Designing a nanobody against a RelE/ParE family toxin

How can a binder cover greasy side chains without stranding the charged and polar groups beside them? That is the problem at this site on a RelE/ParE family toxin, part of a toxin-antitoxin system from Arcobacteraceae. Its helices and loops mix both kinds of chemistry, and a polar group that gives up its water generally needs a new partner.

Target sequence: MIITLHAAKRFLERVIGKTEFTNKDLELANAYLTKVLKNVVPTSVAKSFALPGFENQFYVVHKHNAIITIIPKRD

Starting nanobody (VHH): QVQLQESGGGLVQPGGSLRLSCAASGTSISNNVLGWYRQAPGKERELVASILMGDYTSYAESVEGRFTISRDNVKNTLYLQMNSLKPEDTAMYYCRDFNRNSWGQGTQVTVSS

Computed backbone of the complex, before any changes:
Amino acid sequence: MIITLHAAKRFLERVIGKTEFTNKDLELANAYLTKVLKNVVPTSVAKSFALPGFENQFYVVHKHNAIITIIPKRD
Amino acid sequence: QVQLQESGGGLVQPGGSLRLSCAASGTSISNNVLGWYRQAPGKERELVASILMGDYTSYAESVEGRFTISRDNVKNTLYLQMNSLKPEDTAMYYCRDFNRNSWGQGTQVTVSS
Repeated sequence: MIITLHAAKRFLERVIGKTEFTNKDLELANAYLTKVLKNVVPTSVAKSFALPGFENQFYVVHKHNAIITIIPKRD
Repeated sequence: QVQLQESGGGLVQPGGSLRLSCAASGTSISNNVLGWYRQAPGKERELVASILMGDYTSYAESVEGRFTISRDNVKNTLYLQMNSLKPEDTAMYYCRDFNRNSWGQGTQVTVSS
């Protein structure tokens, strides 16, 4: 999985709740997302899947092998 | 059910140190995103430090270099080592498990001469 800059930013903003973040924060978010998504095999059928470890809170949106963004689950 | 219990707060003089603990029960925290927040009287709760699996740590600018977040997976406990404490660090400190969106009840830290 390839983690886009946009997805790393959305992780920090939406999951962690940081409104200000550094380039180091973005690198840490990228490393974290890369690690938790390493065994996920994207499918052509679904455009999103639950973020591992946050299954009741967030979805990951992908296009092919790229993670595009992270969006909150709506109940 | 996941329960988080903070401890280690107290009264300390400026320049002193405290180590906060957050003991988790009901589930393992070893792979979770965790953090410490604080809330001073009349202010909003703010994120102080977070830890993203392993060594991935981040801090608020106001505490960078003075506070250290860590976790002990064997004891299922999150820590906050607070050094060089200042009066402005006075607050109720809360731990949070972001994956479970669960909070502890808080431990008071008071920095005063």

None of these binders has been made or assayed, so all structures and effects on binding are predictions. Numbering runs sequentially along each chain and follows no antibody scheme. Every edit is to the binder, and each candidate is built from and compared with the working design, the best so far.

1. What happens when F98R and N99T are made together in CDR3? Result: A large predicted loss. In the starting design, binder F98 rests on target I16, while binder N99 lies against target F54 and hydrogen-bonds to the backbone of target G53. Both use their own backbones to bond to target Q57. The candidate cannot be placed reliably, so its contacts cannot show which edit is responsible.

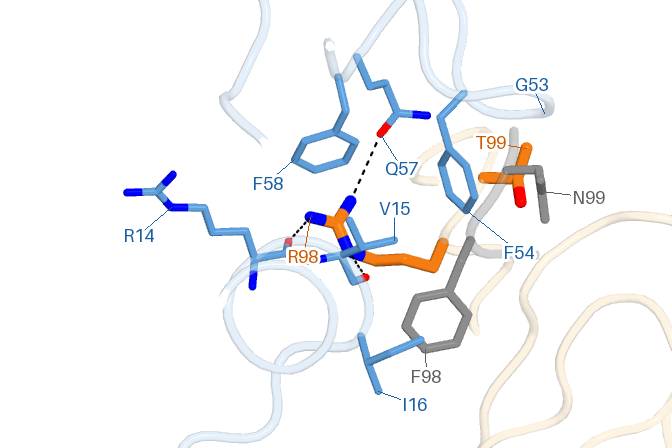
F98R and N99T near target I16, G53, F54 and Q57, with old side chains gray, new ones orange and target residues blue. Throughout, dashed lines are the polar contacts of just the one model drawn; the discussion ignores those that don't recur across predictions.

2. How does L52R in CDR2 fare alongside F98H? Result: The modelled interface deteriorates sharply. Binder L52 ordinarily sits against the rings of target F11 and Y32. Burying a charge there may be costly, but histidine also alters the side chain facing target I16, and there is no dependable model of the new contacts.

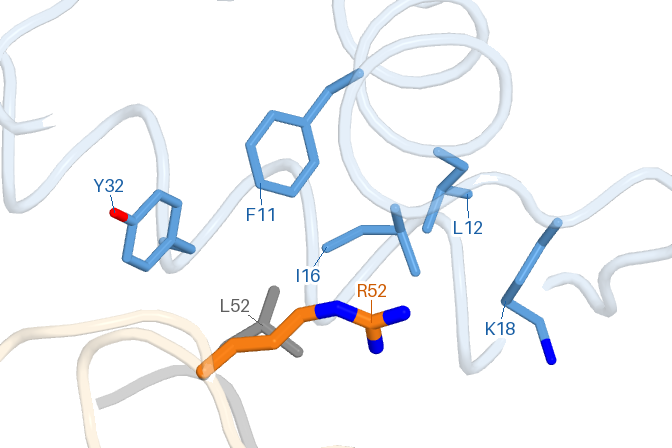
L52R overlaid on the earlier design's pose, near target F11, I16 and Y32.

3. What do S58D and Y59V do in CDR2? Result: They bring a predicted loss. Binder S58 hydrogen-bonds to target D25. Aspartate forms a salt bridge with target K18 but puts its negative charge near that of D25, a repulsion that may outweigh the new attraction. Valine also gives up the light touch of binder Y59 on K18.

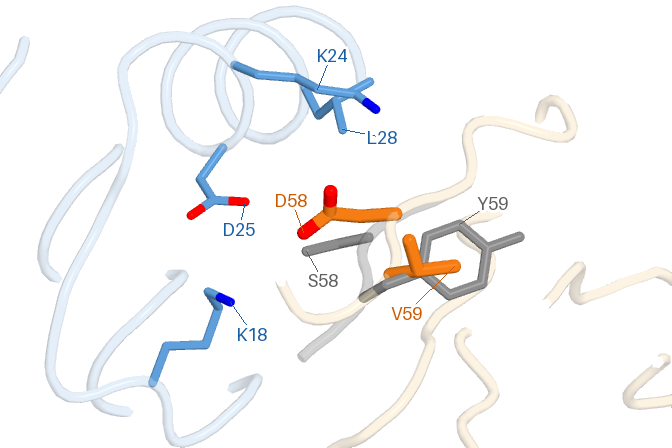
S58D and Y59V beside target K18, K24, D25 and L28.

4. Y56F and S58A each remove a hydroxyl group; what follows? Result: The predicted loss is large. Binder F56 still meets target L28 and A31 but leaves Y32, and alanine cannot hydrogen-bond to target D25. A new backbone bond from binder Y59 to target K18 apparently fails to compensate, though these modest changes hardly explain the size of the loss.

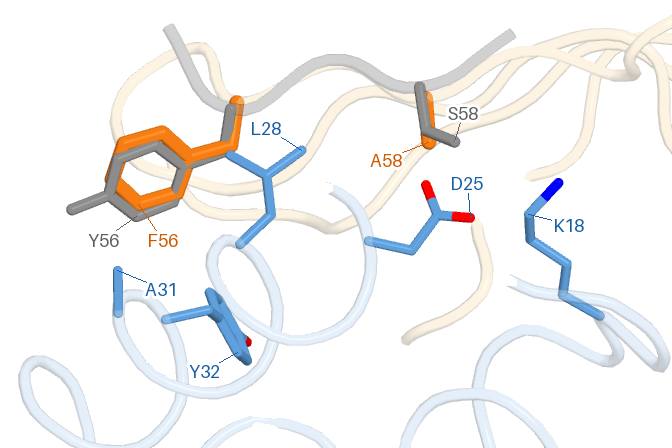
Y56F and S58A with target D25, L28, A31 and Y32.

5. What comes of V33I in CDR1 with M53P in CDR2? Result: The modelled interface improves, and this becomes the working design. Valine touches target Y32 and F54, whereas isoleucine, one carbon larger, also reaches F11 and I16. Proline keeps methionine's contact with target Y32 but drops K35. Binder L52 leaves target F11, and binder Y56 leaves target A31 and Y32. Fuller hydrophobic packing by isoleucine plausibly outweighs these losses, although the two edits are not tested separately.

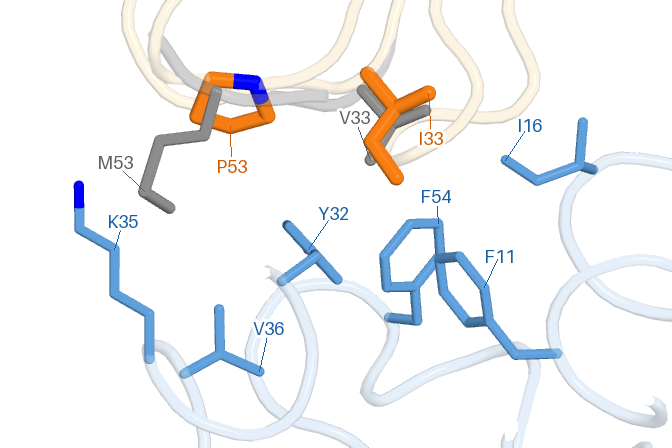
V33I and M53P among target F11, I16, Y32, K35 and F54.

6. Does pairing Y56I with R96V help or hurt? Result: The modelled interface deteriorates greatly. Beforehand, binder Y56 leans on target L28, and binder R96 only grazes target V15, I16 and Q57. No reliable arrangement emerges afterward, and those sparse contacts leave the cause unclear.

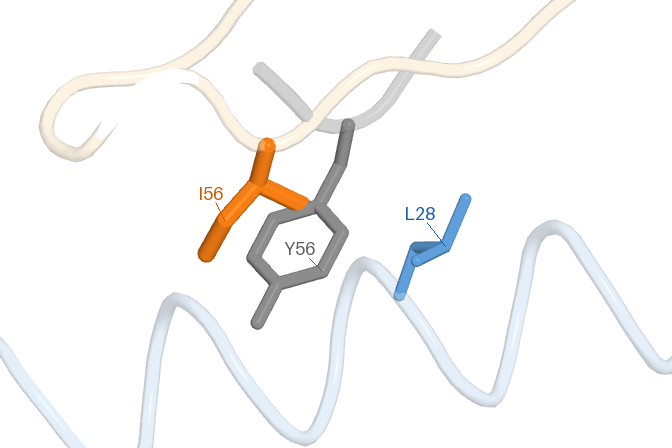
Y56I next to target L28.

7. What is the effect of T57N, Y59F and F98D together? Result: A heavy predicted loss. Binder T57 and Y59 merely brush target L28 and K18, respectively, while binder F98 covers target I16. Aspartate seems a poor partner for that hydrocarbon side chain, but with three edits and no trustworthy pose, this remains an inference.

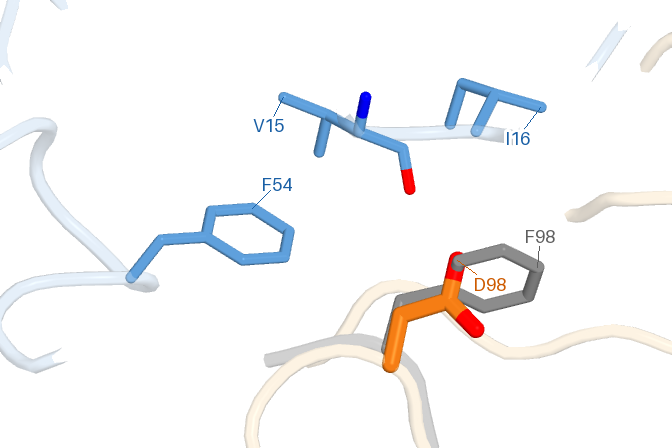
F98D near target V15, I16 and F54.

8. How does the interface respond to Y56S with F98R? Result: There is a predicted gain, and both edits join the working design. Serine retains the contact with target L28. Arginine trades phenylalanine's contact with target I16 for packing on V15, F54 and F58. It also hydrogen-bonds to the backbones of target R14 and V15 and to Q57, while keeping its own backbone bond to Q57. Binder Y59 gains a backbone bond to target K18. A long hydrocarbon stem ending in hydrogen-bond donors appears to suit this mixed surface, suggesting that candidate 1 suffers from N99T or from its different background.

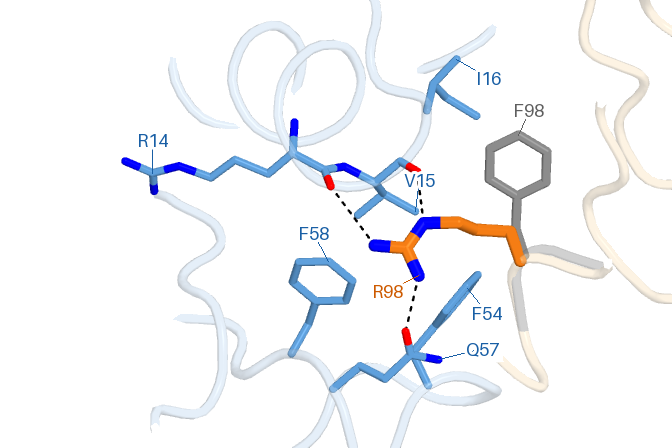
F98R among target R14, V15, I16, F54, Q57 and F58.

9. Where do Y59G and N99D lead? Result: To a large predicted loss. The candidate has no convincing placement on the target. Aspartate resembles asparagine in shape but lacks the amide donor that probably bonds to the backbone of target G53. Glycine may also loosen the stretch of binder backbone that bonds to target K18.

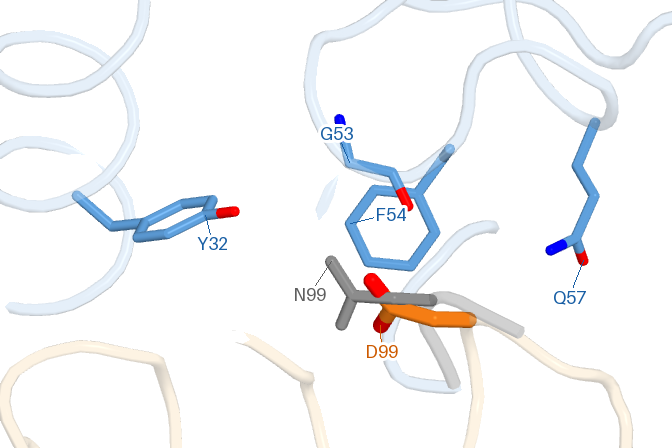
N99D with target Y32, G53, F54 and Q57.

10. What if S50D accompanies R98S? Result: The modelled interface deteriorates severely. Of arginine's many contacts, serine preserves only the backbone bond to target Q57. Binder position 50 skims target I16 both before and after, and binder R96 picks up a bond to the backbone of target V15. Losing the arginine network is the likeliest cause, though a new charge near I16 could contribute.

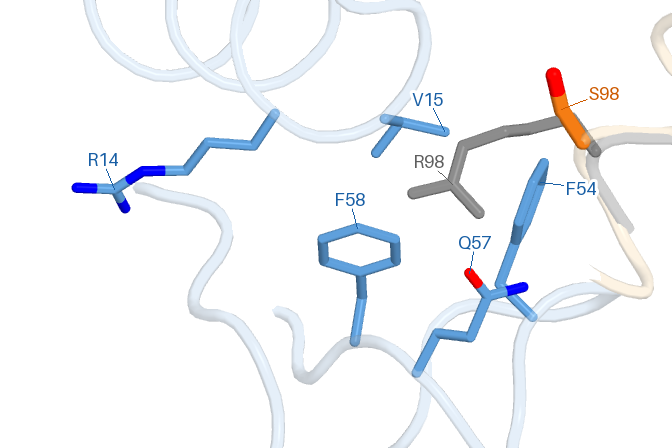
R98S beside target R14, V15, F54, Q57 and F58.

11. How do P53T, R98S and N101L perform as a set? Result: They produce a steep predicted loss. The edits replace the proline against target Y32, the arginine reaching target R14, V15, F54 and F58, and the asparagine against target Q57. The new complex is too uncertain to read. Sharing R98S with candidate 10 is suggestive, but neither candidate isolates it.

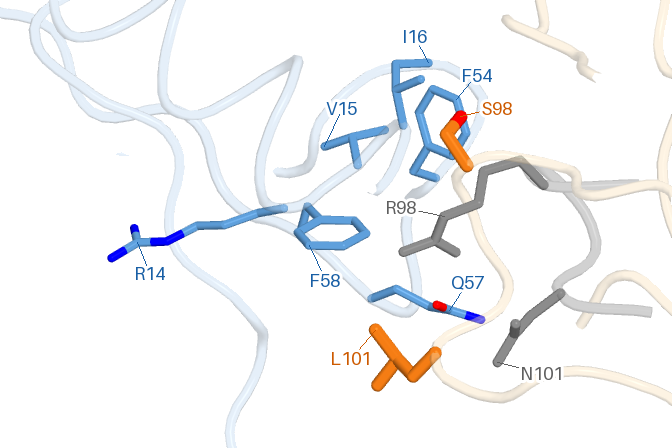
R98S and N101L near target R14, V15, F54, Q57 and F58.

12. What changes with T57S, S58G and N99D? Result: A large predicted loss, with the binder shifting position. Binder S57 makes only glancing contacts, and glycine forfeits the bonds from binder S58 to target K18 and D25. Binder D99 abandons target G53, F54 and Q57 to pack against and hydrogen-bond with Y32. Binder N31, S50 and L52 gain contacts, but binder S56, Y59 and R98 lose their links to target L28, K18 and R14, respectively. The rearrangement seems to cost more than it returns.

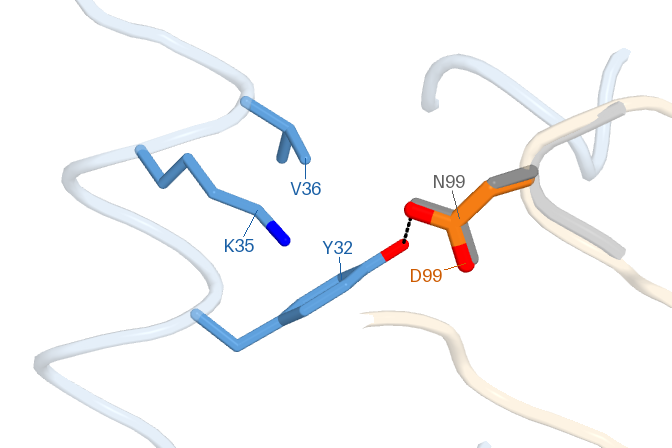
N99D near target Y32, K35 and V36, with the old binder superimposed on the new pose.

13. What does I33H do in combination with L52I? Result: The modelled interface deteriorates markedly. Binder I33 nestles among target F11, I16, Y32 and F54, and binder L52 adjoins target Y32. A polar, flat histidine may fit that cluster poorly, but no credible pose is available to check this.

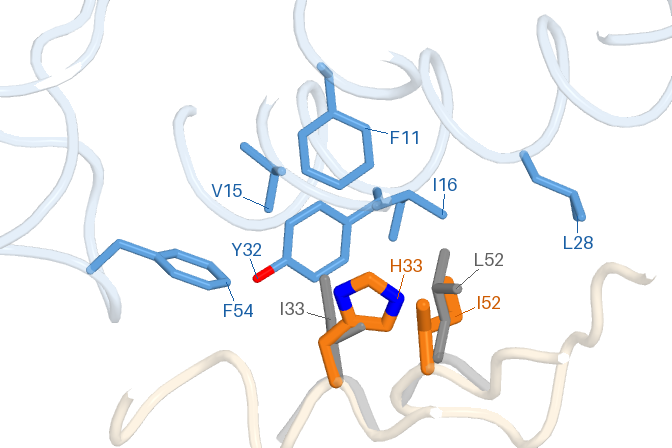
I33H and L52I overlaid on the earlier design's pose, with target F11, I16, Y32 and F54.

14. I33V and N99S both shorten a side chain; with what effect? Result: The outcome is a large predicted loss. Valine holds on to target F54 but no longer reaches F11, I16 or Y32. Serine keeps the backbone bond to target Q57 while losing asparagine's contacts with G53 and F54. Binder R98 also comes away from target F54, so thinner packing around this ring is a reasonable explanation.

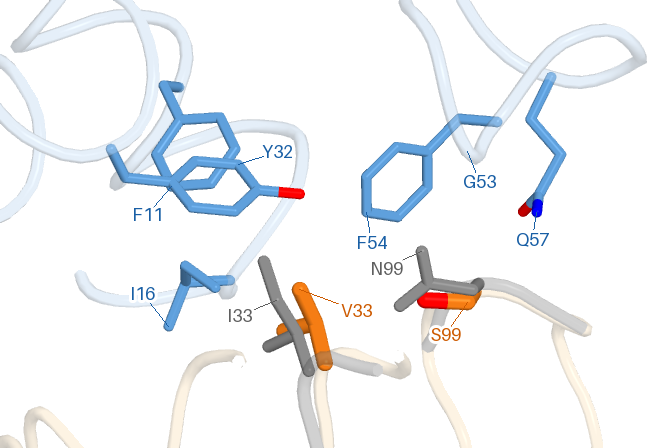
I33V and N99S with target F11, I16, Y32, G53, F54 and Q57.

15. How does a candidate with I33T and S50G compare? Result: Its modelled interface deteriorates substantially. Threonine, smaller and more polar than isoleucine, loses target F11 and Y32 and scarcely reaches I16 and F54. Glycine removes a faint contact with target I16. Binder L52 regains target F11, but this apparently cannot make up for an underfilled hydrophobic cluster.

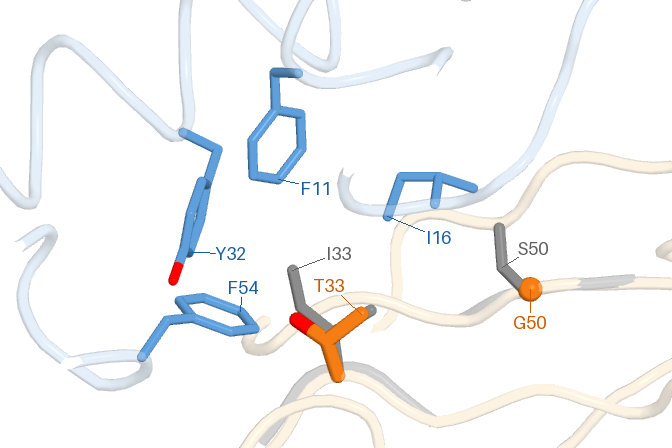
I33T and S50G beside target F11, I16, Y32 and F54.

16. What happens when CDR2 receives P53I, S56P and S58R? Result: A major predicted loss follows. The outgoing binder residues contact target Y32, L28 and the K18/D25 pair, respectively, and their replacements cannot be positioned with confidence. Moving a proline could reshape the loop, and arginine could repel target K18, but neither cause is established.

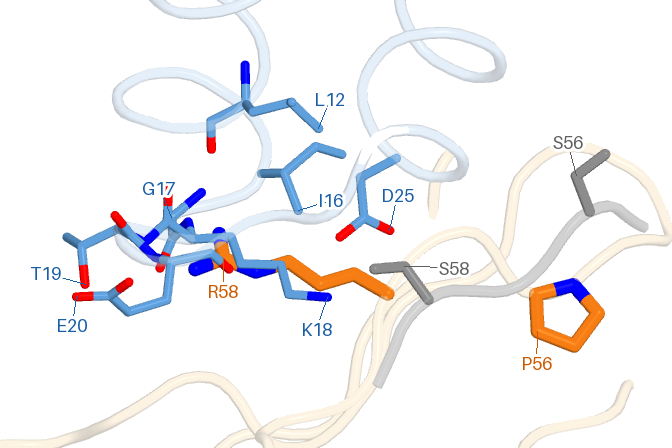
S58R and S56P overlaid on the earlier design's pose, near target I16, K18 and D25.

17. What is the outcome of G54D, S58I and R100K? Result: The modelled interface improves, and all three edits enter the working design. Isoleucine exchanges serine's hydrogen bonds to target K18 and D25 for packing on target I16, which binder S50 now presses against too. Binder E61 forms a salt bridge with target K18, although it also nears the like-charged D25, and binder L52 loosens from target Y32. Binder position 54 still has no steady contact, and position 100 still only grazes target Q57. The gain plausibly comes from covering I16 while giving K18 a new partner.

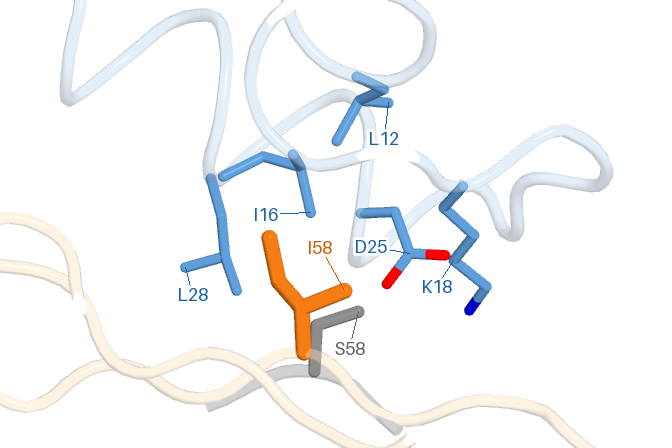
S58I among target L12, I16, K18, D25 and L28.

18. How do L52I and Y59L affect the design? Result: The modelled interface rates about the same, and neither edit is kept. Isoleucine firms up leucine's light contacts with target L28 and Y32, and binder I58 adds packing on target K18 and L28, without evident benefit. Binder L59 preserves the bond to K18, as one might expect for a backbone interaction. Tolerance of L52I here points toward I33H as the trouble in candidate 13.

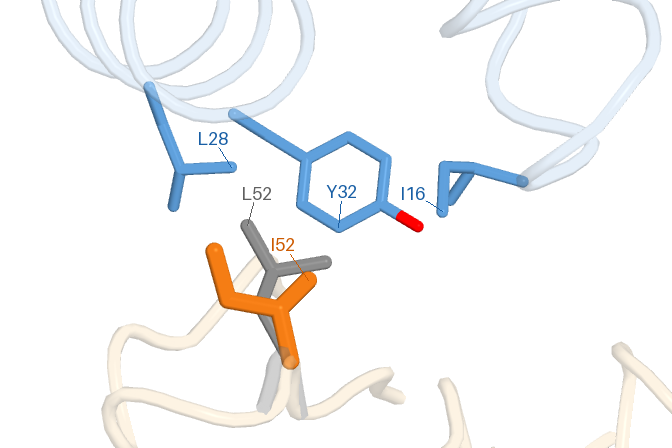
L52I next to target I16, L28 and Y32.

The best design overall is candidate 17, which carries V33I, M53P, G54D, Y56S, S58I, F98R and R100K. Its interface is modelled with confidence and represents a large predicted gain over the start.

Final sequence: QVQLQESGGGLVQPGGSLRLSCAASGTSISNNILGWYRQAPGKERELVASILPDDSTIYAESVEGRFTISRDNVKNTLYLQMNSLKPEDTAMYYCRDRNKNSWGQGTQVTVSS

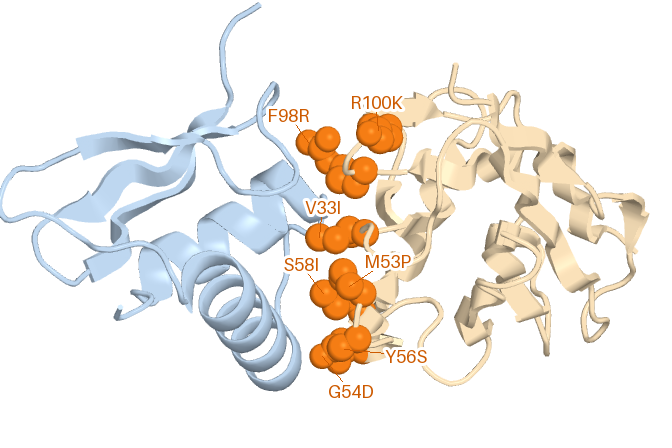
The whole final complex, with the target pale blue, the binder pale orange and side chains that differ from the start as orange spheres.

What does this target want from a binder? The predictions favor an interface centred on binder positions 33, 98 and 99. At 33, they favor an aliphatic side chain large enough to span target F11, I16, Y32 and F54, as isoleucine does. At 98, arginine combines packing with hydrogen bonds to the target backbone. At 99, asparagine supplies a neutral amide that bonds to target G53 while lying against F54.

Around this core, the favored design surrounds target I16 with binder L47, S50 and I58, and binder Y37 bonds to its backbone. Target K18 is met by binder E61 and the backbone of position 59. Compact residues suffice at binder 53 and 56, where proline and serine meet target Y32 and L28.

The predictions disfavor candidates that make binder 33 smaller or polar, put serine, aspartate or histidine at 98, replace asparagine at 99, or place a charge at 58, close to both target K18 and D25. Because every candidate combines edits, these preferences for individual positions remain inferences.